Researcher: The target is a gp53-like domain-containing protein from Megamonas funiformis, possibly just one domain of it, and the binder is an 88-residue minibinder.

Target: MQQKVPIIISLLLVSKQWGSGDGYDGANPSWYSFPIAFPSACYQVVTNGKGNGYGAKDGNSCGACNWNTKQVQLYSNDGTKPVNYIAIGK

Starting design: NNLFSKEPMELMQSIMQELAEALASSEDKGGEAIVWLSKSDVKFLMTFVDNAMKMFMKADPKNKDIYKEIGKEYKSVLRKARKIVDAN

Computed backbone of the complex, before any changes:
């Protein structure tokens, strides 16, 4: 039996956000909102795809190709694929 | 060490949802939320933070010092959480 206890979490944990969405192959891949918008910037997004950050032709089969403080754009270059991401910012 | 497997992603999404709901209700940018965590949740989060910071430093090395500092801040919070769950 594992008891859960209350832990106070501050806004420092909003510096990383997790989520998922479908990556699309095409000119306008879809945008997905972060659970909590970053107050200032999103520095980087990493995904479960090859490569990082881009729908780049250079070996990235799926991933994040663009982002801002509120949303991430998810890309796939071979059909629609689910993409999991972790974003970091402040 | 698969950060993107189903169980880790679901746990982190649940925590982020609790934080988002608490922030919306507080209307305070510096708000704090209460999240209910087990001993195993805290152990997982400490490992997850270490692995995630490594990925970010590899993906974006020009900001590696920022990622190191963010990781230290997370682990400081998680060490306090570990003391609380271990006392229980």
């Amino acid at each position: 039996m594992q008891q859960k206890v209350p832990i106070i979490i501050s806004l420092l944990l909003v510096s990383k956000q997790w989520g998922s969405g479908d990556g699309y192959d095409g000119a306008n891949p879809s945008w997905y909102s972060f659970p909590i918008a970053f107050p200032s910037a999103c520095y980087q997004v990493v995904t479960n795809g090859k490569g990082n950050g881009y729908g780049a032709k250079d070996g990235n089969s799926c991933g994040a190709c663009n982002w801002n403080t509120k949303q991430v754009q998810l890309y796939s270059n071979d059909g629609t694929k689910p993409v999991n991401y972790i974003a970091i910012g402040k | 060490n698969n950060l993107f497997s189903k169980e880790p992603m679901e746990l982190m999404q649940s925590i982020m949802q609790e934080l988002a709901e608490a922030l919306a209700s507080s209307e305070d940018k510096g708000g704090e939320a209460i999240v209910w965590l087990s001993k195993s949740d805290v152990k997982f989060l400490m490992t997850f933070v270490d692995n995630a910071m490594k990925m970010f430093m590899k993906a974006d090395p020009k900001n590696k010092d920022i990622y190191k500092e963010i990781g230290k801040e997370y682990k400081s919070v998680l060490r306090k959480a570990r003391k609380i769950v271990d006392a229980n």

How do they sit together?

Modeller: All structures and binding effects here are computed, not measured in a laboratory. The binder has three helices and one strand, which pairs with the target's strand from Val5 to Ile9. Its first helix lies against target Trp18, while its N-terminal loop and second helix cover the sheet around target Val46 and Ile86. The third helix reaches target Tyr43, Leu12 and Leu13.

Researcher: Take binder mutations p.Phe4Lys, p.Asp60Leu and p.Tyr74Lys. Loop residue Phe4 covers target Val46 to Asn48 and Asn84 to Ile86, Asp60 touches target Gln44, and Tyr74 hydrogen-bonds around target Leu12 to Lys16. What happens?

Modeller: Predicted affinity decreases sharply, and no reliable pose emerges. Lysine probably suits Phe4's largely hydrophobic patch poorly, but the three effects cannot be separated.

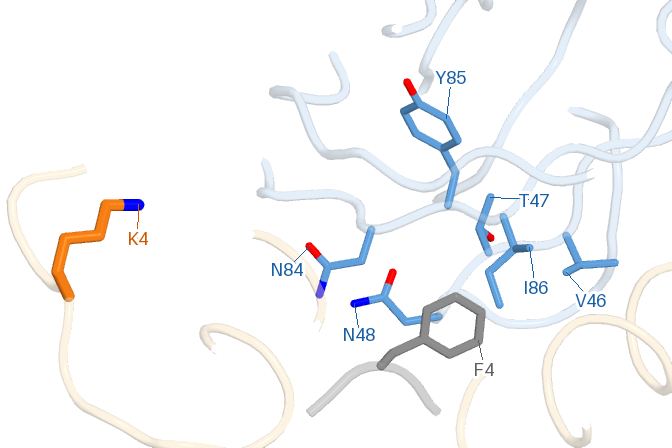
Binder p.Phe4Lys laid onto the earlier pose near target Val46 and Ile86, with the old side chain gray, the new one orange and target residues blue. Here and below, any dashes link polar atoms that lie close in one sampled model; only those that persist from model to model count as bonds in the text.

Researcher: What about p.Met16Leu with p.Asp60Pro? Met16, in the first helix, rests on target Gln17 and Trp18, and loop residue Asp60 on target Gln44.

Modeller: There is a large decrease in predicted affinity, with no dependable complex. Leucine may lack methionine's reach, or proline may strain the loop.

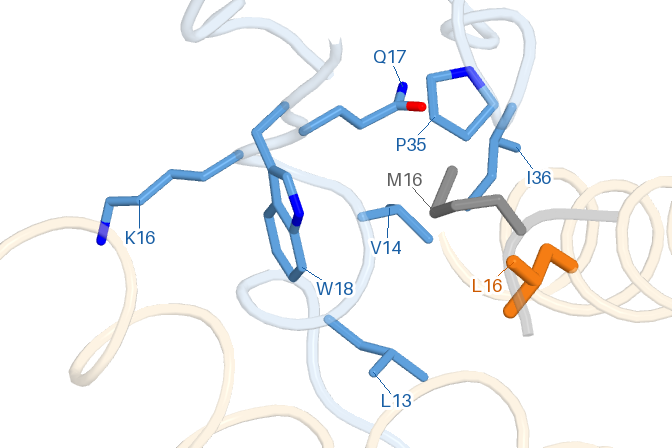
Binder p.Met16Leu beside target Gln17 and Trp18.

Researcher: In that same helix, Met9 contacts target Asn84, and Gln13 grazes target Trp18 to Ser20. How do p.Met9Ser and p.Gln13Leu fare?

Modeller: Predicted affinity decreases steeply, leaving the placement uncertain. Serine gives up nonpolar bulk and leucine cannot make side-chain hydrogen bonds; either could matter.

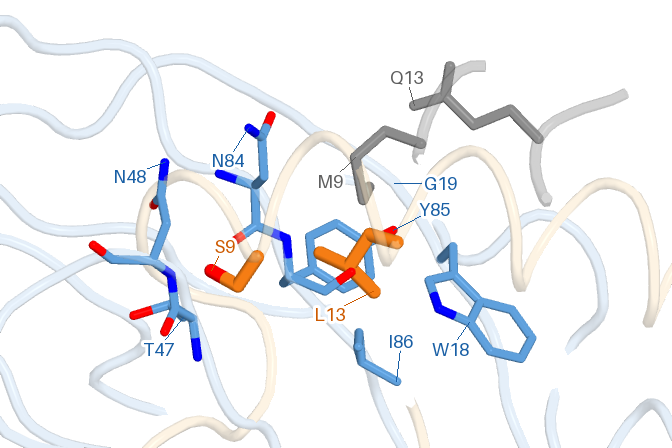
Binder p.Met9Ser and p.Gln13Leu laid onto the earlier pose near target Trp18 and Asn84.

Researcher: And p.Met9Val with p.Val35Gln? Besides Met9's contact with target Asn84, strand residue Val35 pairs with target Ile7 and touches Ile9.

Modeller: Again predicted affinity decreases greatly, without a credible pose. Both shorter replacements for Met9 may fall short of the target, though neither comes alone, and glutamine favors strands less than valine does.

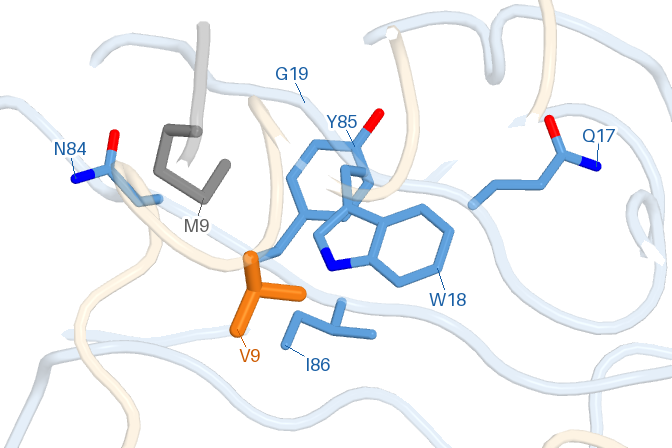
Binder p.Met9Val laid onto the earlier pose near target Trp18 and Asn84.

Researcher: Val49, in the second helix, only brushes target Lys16. What does p.Val49Tyr do?

Modeller: Predicted affinity increases, making this the working design. Tyrosine lies against target Leu13 and Lys16, apparently engaging surface that valine misses, although some contacts elsewhere loosen.

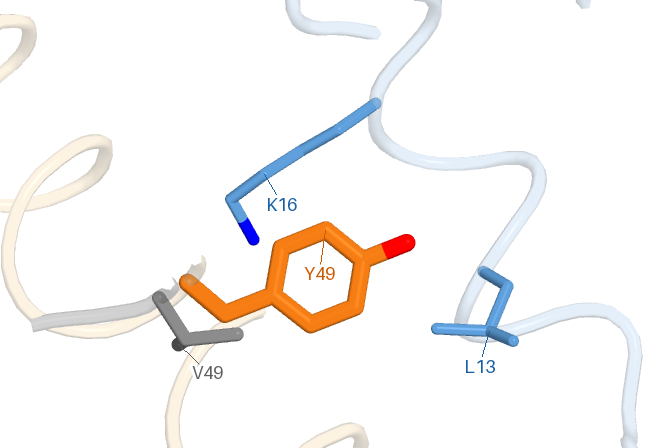
Binder p.Val49Tyr with target Leu13 and Lys16.

Researcher: Now consider p.Glu32Arg and p.Tyr74Trp. Strand residue Glu32 touches target Ile8 and Ser10, and Tyr74, in the third helix, now rests on target Leu12.

Modeller: Predicted affinity is essentially unchanged, so neither is kept. Arg32 retains target Ile8, while Trp74 touches target Leu13 and hydrogen-bonds to Ser15 and the Leu12 backbone. Binder Tyr49 loses target Leu13, so gains and losses may cancel.

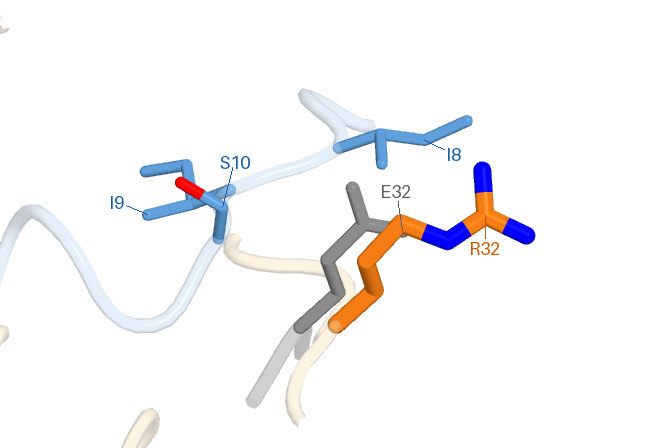
Binder p.Glu32Arg with target Ile8, Ile9 and Ser10.

Researcher: What about p.Leu23Phe with p.Trp36Asp? Leu23, in the first helix, skims target Ile36, and strand residue Trp36 covers target Lys4, Val5 and Pro6.

Modeller: This pair increases predicted affinity and joins the working design. Phe23 reaches target Ser10, Leu11 and Val14, while Asp36 touches only target Lys4. The ring may fill a hydrophobic gap and the acid may complement the lysine, but their shares are unknown.

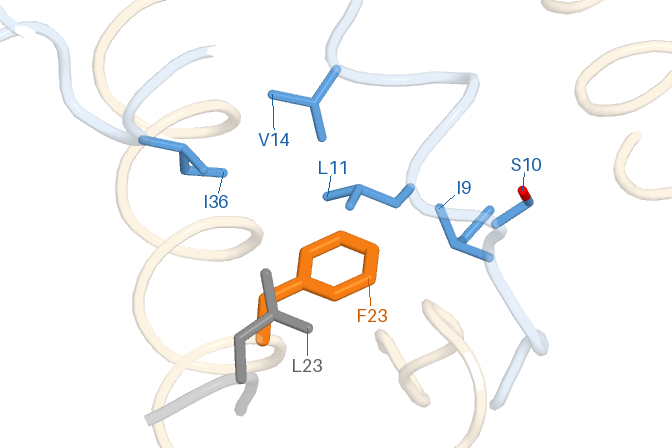
Binder p.Leu23Phe with target Ser10, Leu11 and Val14.

Researcher: Leu78, in the third helix, sits against target Leu13. Does p.Leu78Ile matter?

Modeller: It decreases predicted affinity. Isoleucine hardly reaches target Leu13, and binder Met9 and Gln13 lose target Trp18. Branching closer to the backbone probably fits this spot less well.

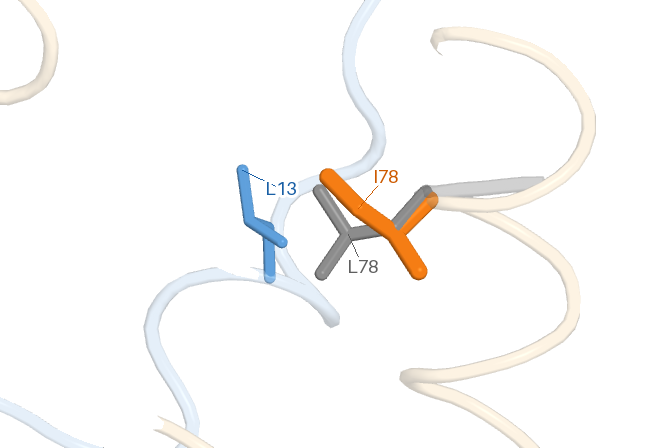
Binder p.Leu78Ile beside target Leu13.

Researcher: Tyr74 now makes only glancing contact with target Leu12, Leu13, Ser15 and Lys16. How about p.Tyr74Gln?

Modeller: Predicted affinity increases, and Gln74 enters the working design. It hydrogen-bonds to target Lys16 and the backbone of Leu12 and Leu13. A flexible, neutral amide can both donate and accept hydrogen bonds, which plausibly suits this helix end better than the rings or lysine.

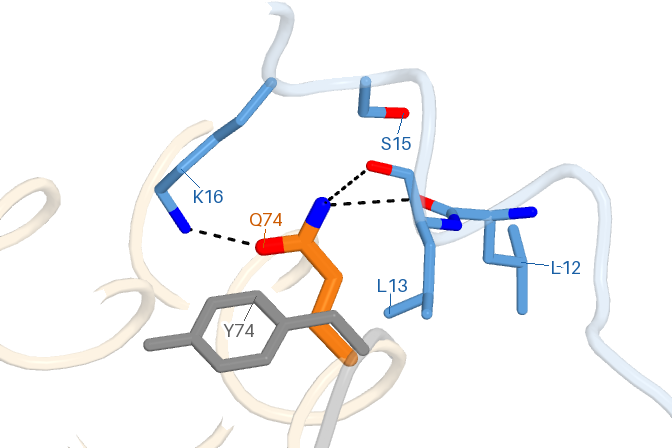
Binder p.Tyr74Gln with target Leu12, Leu13 and Lys16.

Researcher: Also in the third helix, Tyr67 contacts target Tyr43 and Ile88, and Val85 contacts target Val5 and Ile7. What follows from p.Tyr67Ile and p.Val85Glu?

Modeller: A large decrease in predicted affinity, with no trustworthy pose. Losing the ring, placing a charge against hydrophobic residues, or both could be responsible.

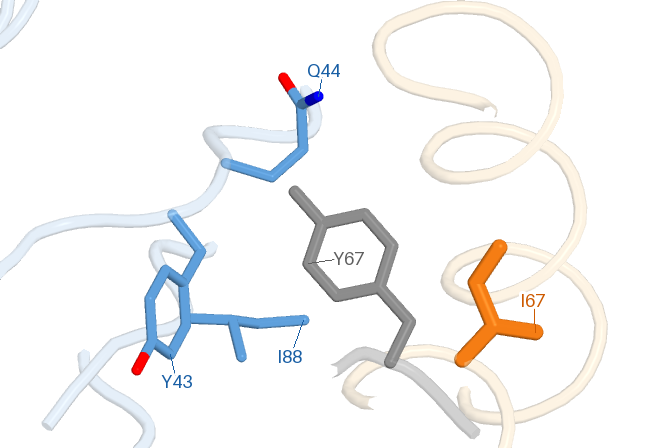
Binder p.Tyr67Ile near target Tyr43 and Ile88.

Researcher: Take p.Tyr49Arg with p.Ile70Asn. Tyr49 now hydrogen-bonds to the target's Leu13 backbone and touches Leu13, Lys16 and Trp18. Ile70, in the third helix, meets target Ile88 and Lys90.

Modeller: Predicted affinity decreases. Arg49 scarcely touches target Lys16, perhaps through charge repulsion. Asn70 keeps target Ile88 and hydrogen-bonds to Ser15 and Lys16, but the pair still loses overall.

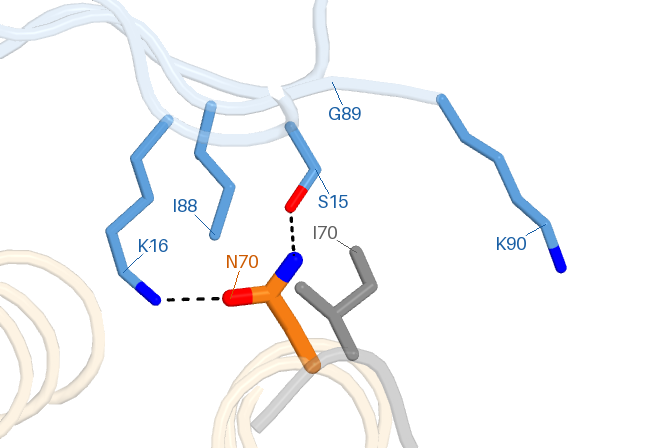
Binder p.Ile70Asn with target Ser15, Lys16 and Ile88.

Researcher: Met55, in the second helix, leans on target Val46. What about p.Met55Tyr?

Modeller: That decreases predicted affinity. Tyrosine still touches target Val46, so the contacts leave the result unexplained.

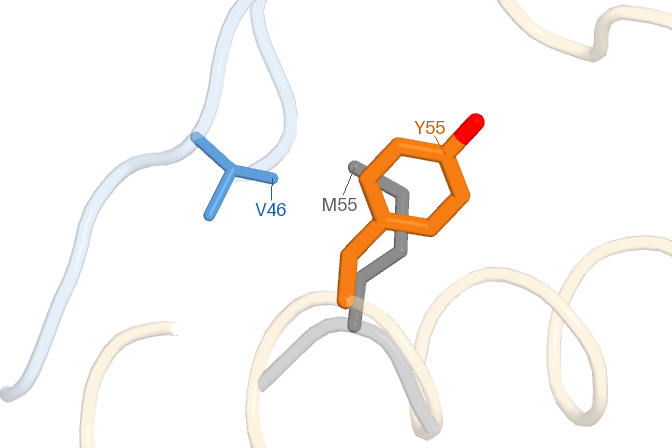
Binder p.Met55Tyr against target Val46.

Researcher: Consider p.Lys43Asp, p.Phe48Gln and p.Tyr49Ser, all in the second helix. Lys43 has no stable target contact, Phe48 grazes target Trp18, and Tyr49 engages target Leu13, Lys16 and Trp18.

Modeller: Together they increase predicted affinity and become part of the working design. Ser49 hydrogen-bonds to target Lys16, while positions 43 and 48 remain largely unengaged. Binder Met9 and Met55 gain target Ile86, and Gln13 bonds to target Asn84. Smaller side chains may let the helices settle, though no single mutation can be credited.

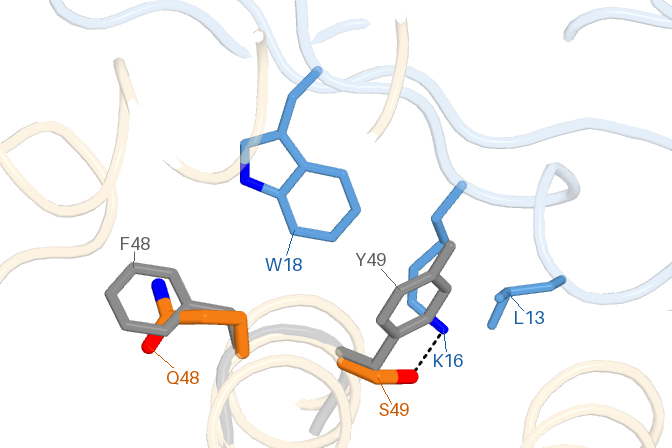
Binder p.Tyr49Ser and p.Phe48Gln with target Leu13, Lys16 and Trp18.

Researcher: Ile66, in the third helix, rests on target Tyr43. What does p.Ile66Glu do?

Modeller: Predicted affinity decreases drastically, and the pose becomes unreliable. This position probably needs nonpolar packing against the ring, which a carboxylate supplies poorly.

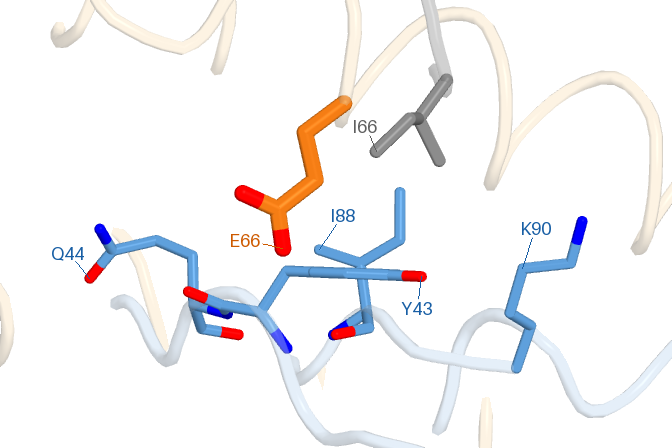
Binder p.Ile66Glu laid onto the earlier pose near target Tyr43 and Ile88.

Researcher: And p.Phe56Leu with p.Ile70Leu? Phe56, in the second helix, spans target Lys16, Gln44, Val46 and Ile86 to Ile88, while Ile70 touches target Ile88.

Modeller: Predicted affinity decreases, and the binder shifts. Leu56 contacts target Tyr43, Gln44 and Ile88, Leu70 moves to target Val14 and Tyr43, and binder Phe4 loses target Val46 and Thr47. The broad Phe56 ring may help fix the pose, although both mutations could contribute.

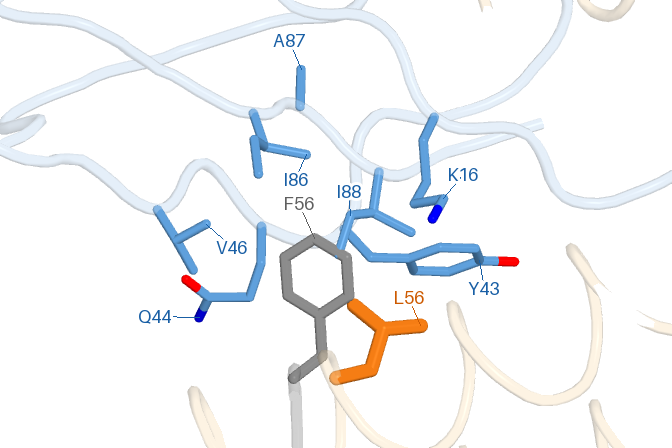
Binder p.Phe56Leu with target Gln44, Val46, Ile86 and Ile88.

Researcher: How about p.Asp36His and p.Ala52Asn? Asp36 touches target Lys4, and Ala52, in the second helix, sits against target Lys16 and Trp18.

Modeller: They decrease predicted affinity substantially. His36 contacts target Pro6 instead, and Asn52 bonds to target Lys16 but loses Trp18, as does binder Gln13. Crowding at position 52 or loss of the acid might explain it.

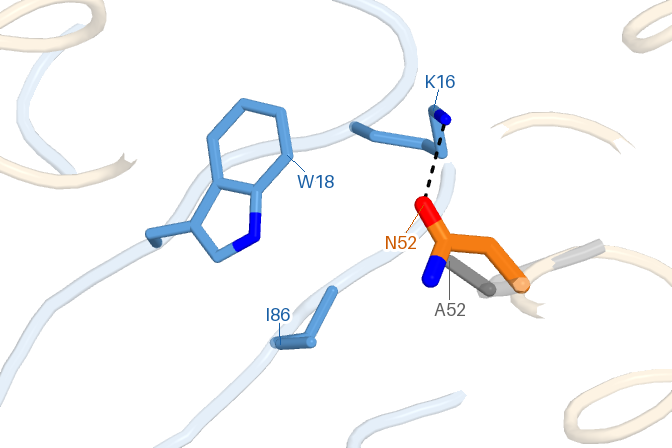
Binder p.Ala52Asn with target Lys16 and Trp18.

Researcher: What of p.Phe4Leu, p.Phe23Leu and p.Leu78Phe? Phe4 covers the patch around target Val46 and Ile86, Phe23 meets target Ile9 to Leu11 and Ile36, and Leu78 touches target Leu13.

Modeller: The decrease in predicted affinity is large. Leu4 loses target Val46, Leu23 keeps only target Leu11, and Phe78 still touches target Leu13. Reduced coverage at positions 4 and 23 is a plausible cause, though Phe78 may also fit poorly.

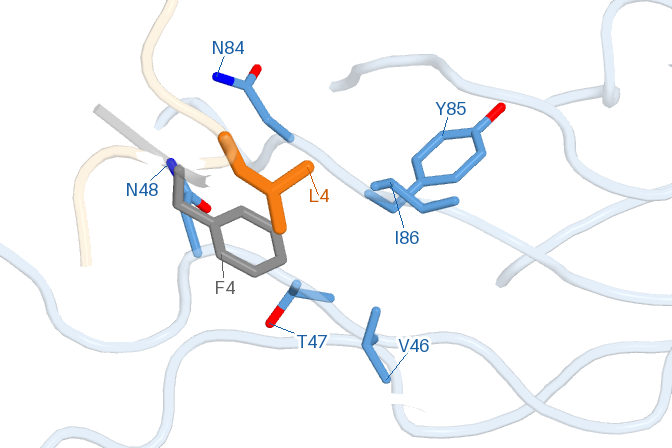
Binder p.Phe4Leu with target Val46, Asn84 and Ile86.

Researcher: Take p.Phe23Trp with p.Asp41Asn. Phe23 sits among target Ile9 to Leu11 and Ile36, and Asp41, in the second helix, forms a salt bridge with target Lys4.

Modeller: Predicted affinity decreases sharply, with no convincing complex. Tryptophan may be too bulky, and neutral asparagine cannot keep the salt bridge.

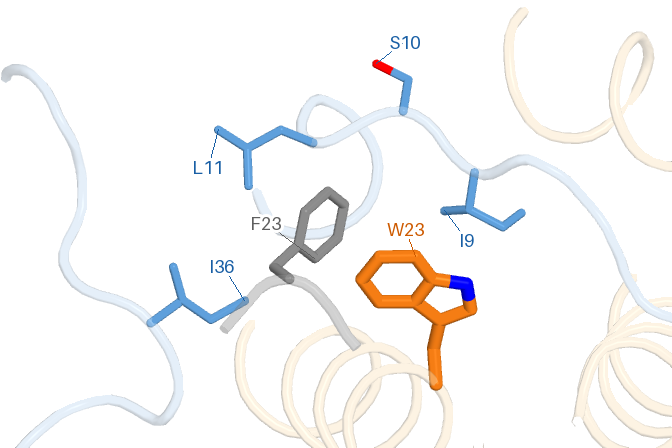
Binder p.Phe23Trp laid onto the earlier pose near target Ile9, Leu11 and Ile36.

Researcher: And the reversions p.Asp36Trp and p.Ser49Val? Asp36 touches target Lys4, and Ser49 hydrogen-bonds to target Lys16.

Modeller: Predicted affinity decreases. Trp36 regains target Val5 and Pro6, but Val49 makes no lasting contact, and binder Gln13 loses target Trp18 and Asn84. The lost polar interactions may outweigh the extra packing.

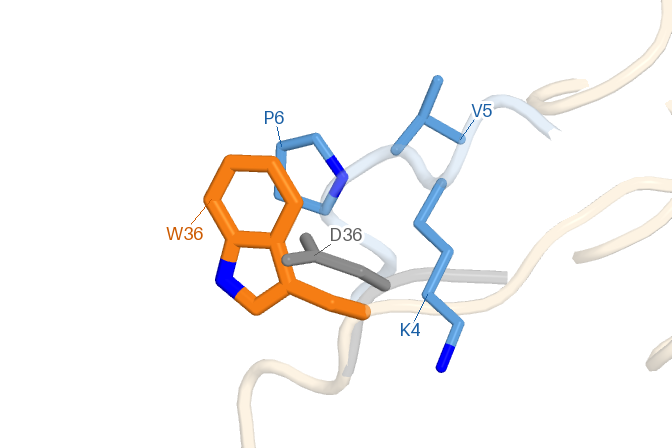
Binder p.Asp36Trp with target Lys4, Val5 and Pro6.

Researcher: Which design is best overall?

Modeller: The working design carrying p.Leu23Phe, p.Trp36Asp, p.Lys43Asp, p.Phe48Gln, p.Val49Ser and p.Tyr74Gln. Its predicted affinity increases greatly over the start, and its interface is modelled with confidence.

Final design: NNLFSKEPMELMQSIMQELAEAFASSEDKGGEAIVDLSKSDVDFLMTQSDNAMKMFMKADPKNKDIYKEIGKEQKSVLRKARKIVDAN

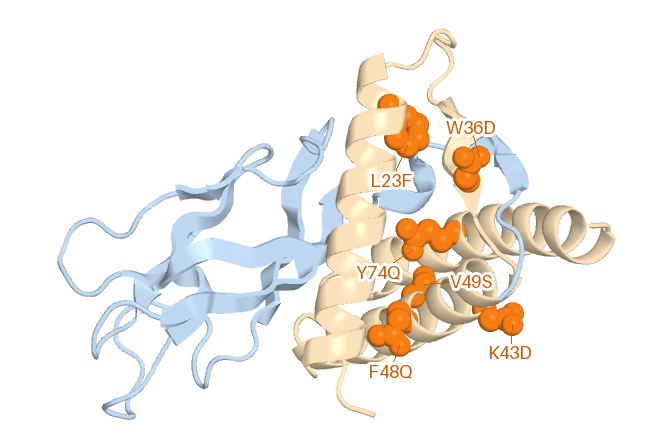
The whole final complex, with the target pale blue, the binder pale orange and side chains that differ from the start as orange spheres.

Researcher: What does this target want from a binder?

Modeller: The predictions favor strand pairing along target Val5 to Ile9, flanked by well-fitted hydrophobic side chains. On the binder, Phe4 and Phe56 cover the target's sheet, Phe23 meets its Leu11, and Met9 and Met16 lie by its Trp18. Binder Ile66, Tyr67 and Ile70 cover the target's Tyr43 and Ile88 patch.

Around target Lys16, they favor neutral hydrogen-bonding side chains such as binder Gln74 and Ser49, and near target Lys4, acids such as binder Asp36 and Asp41. Many of these preferences rest on combined mutations and remain tentative.

Single mutations argue against glutamate at binder position 66, isoleucine at 78 and tyrosine at 55. Less certainly, the predictions disfavor shrinking the anchoring phenylalanines, enlarging Phe23 or Ala52, and putting positive charge beside target Lys16.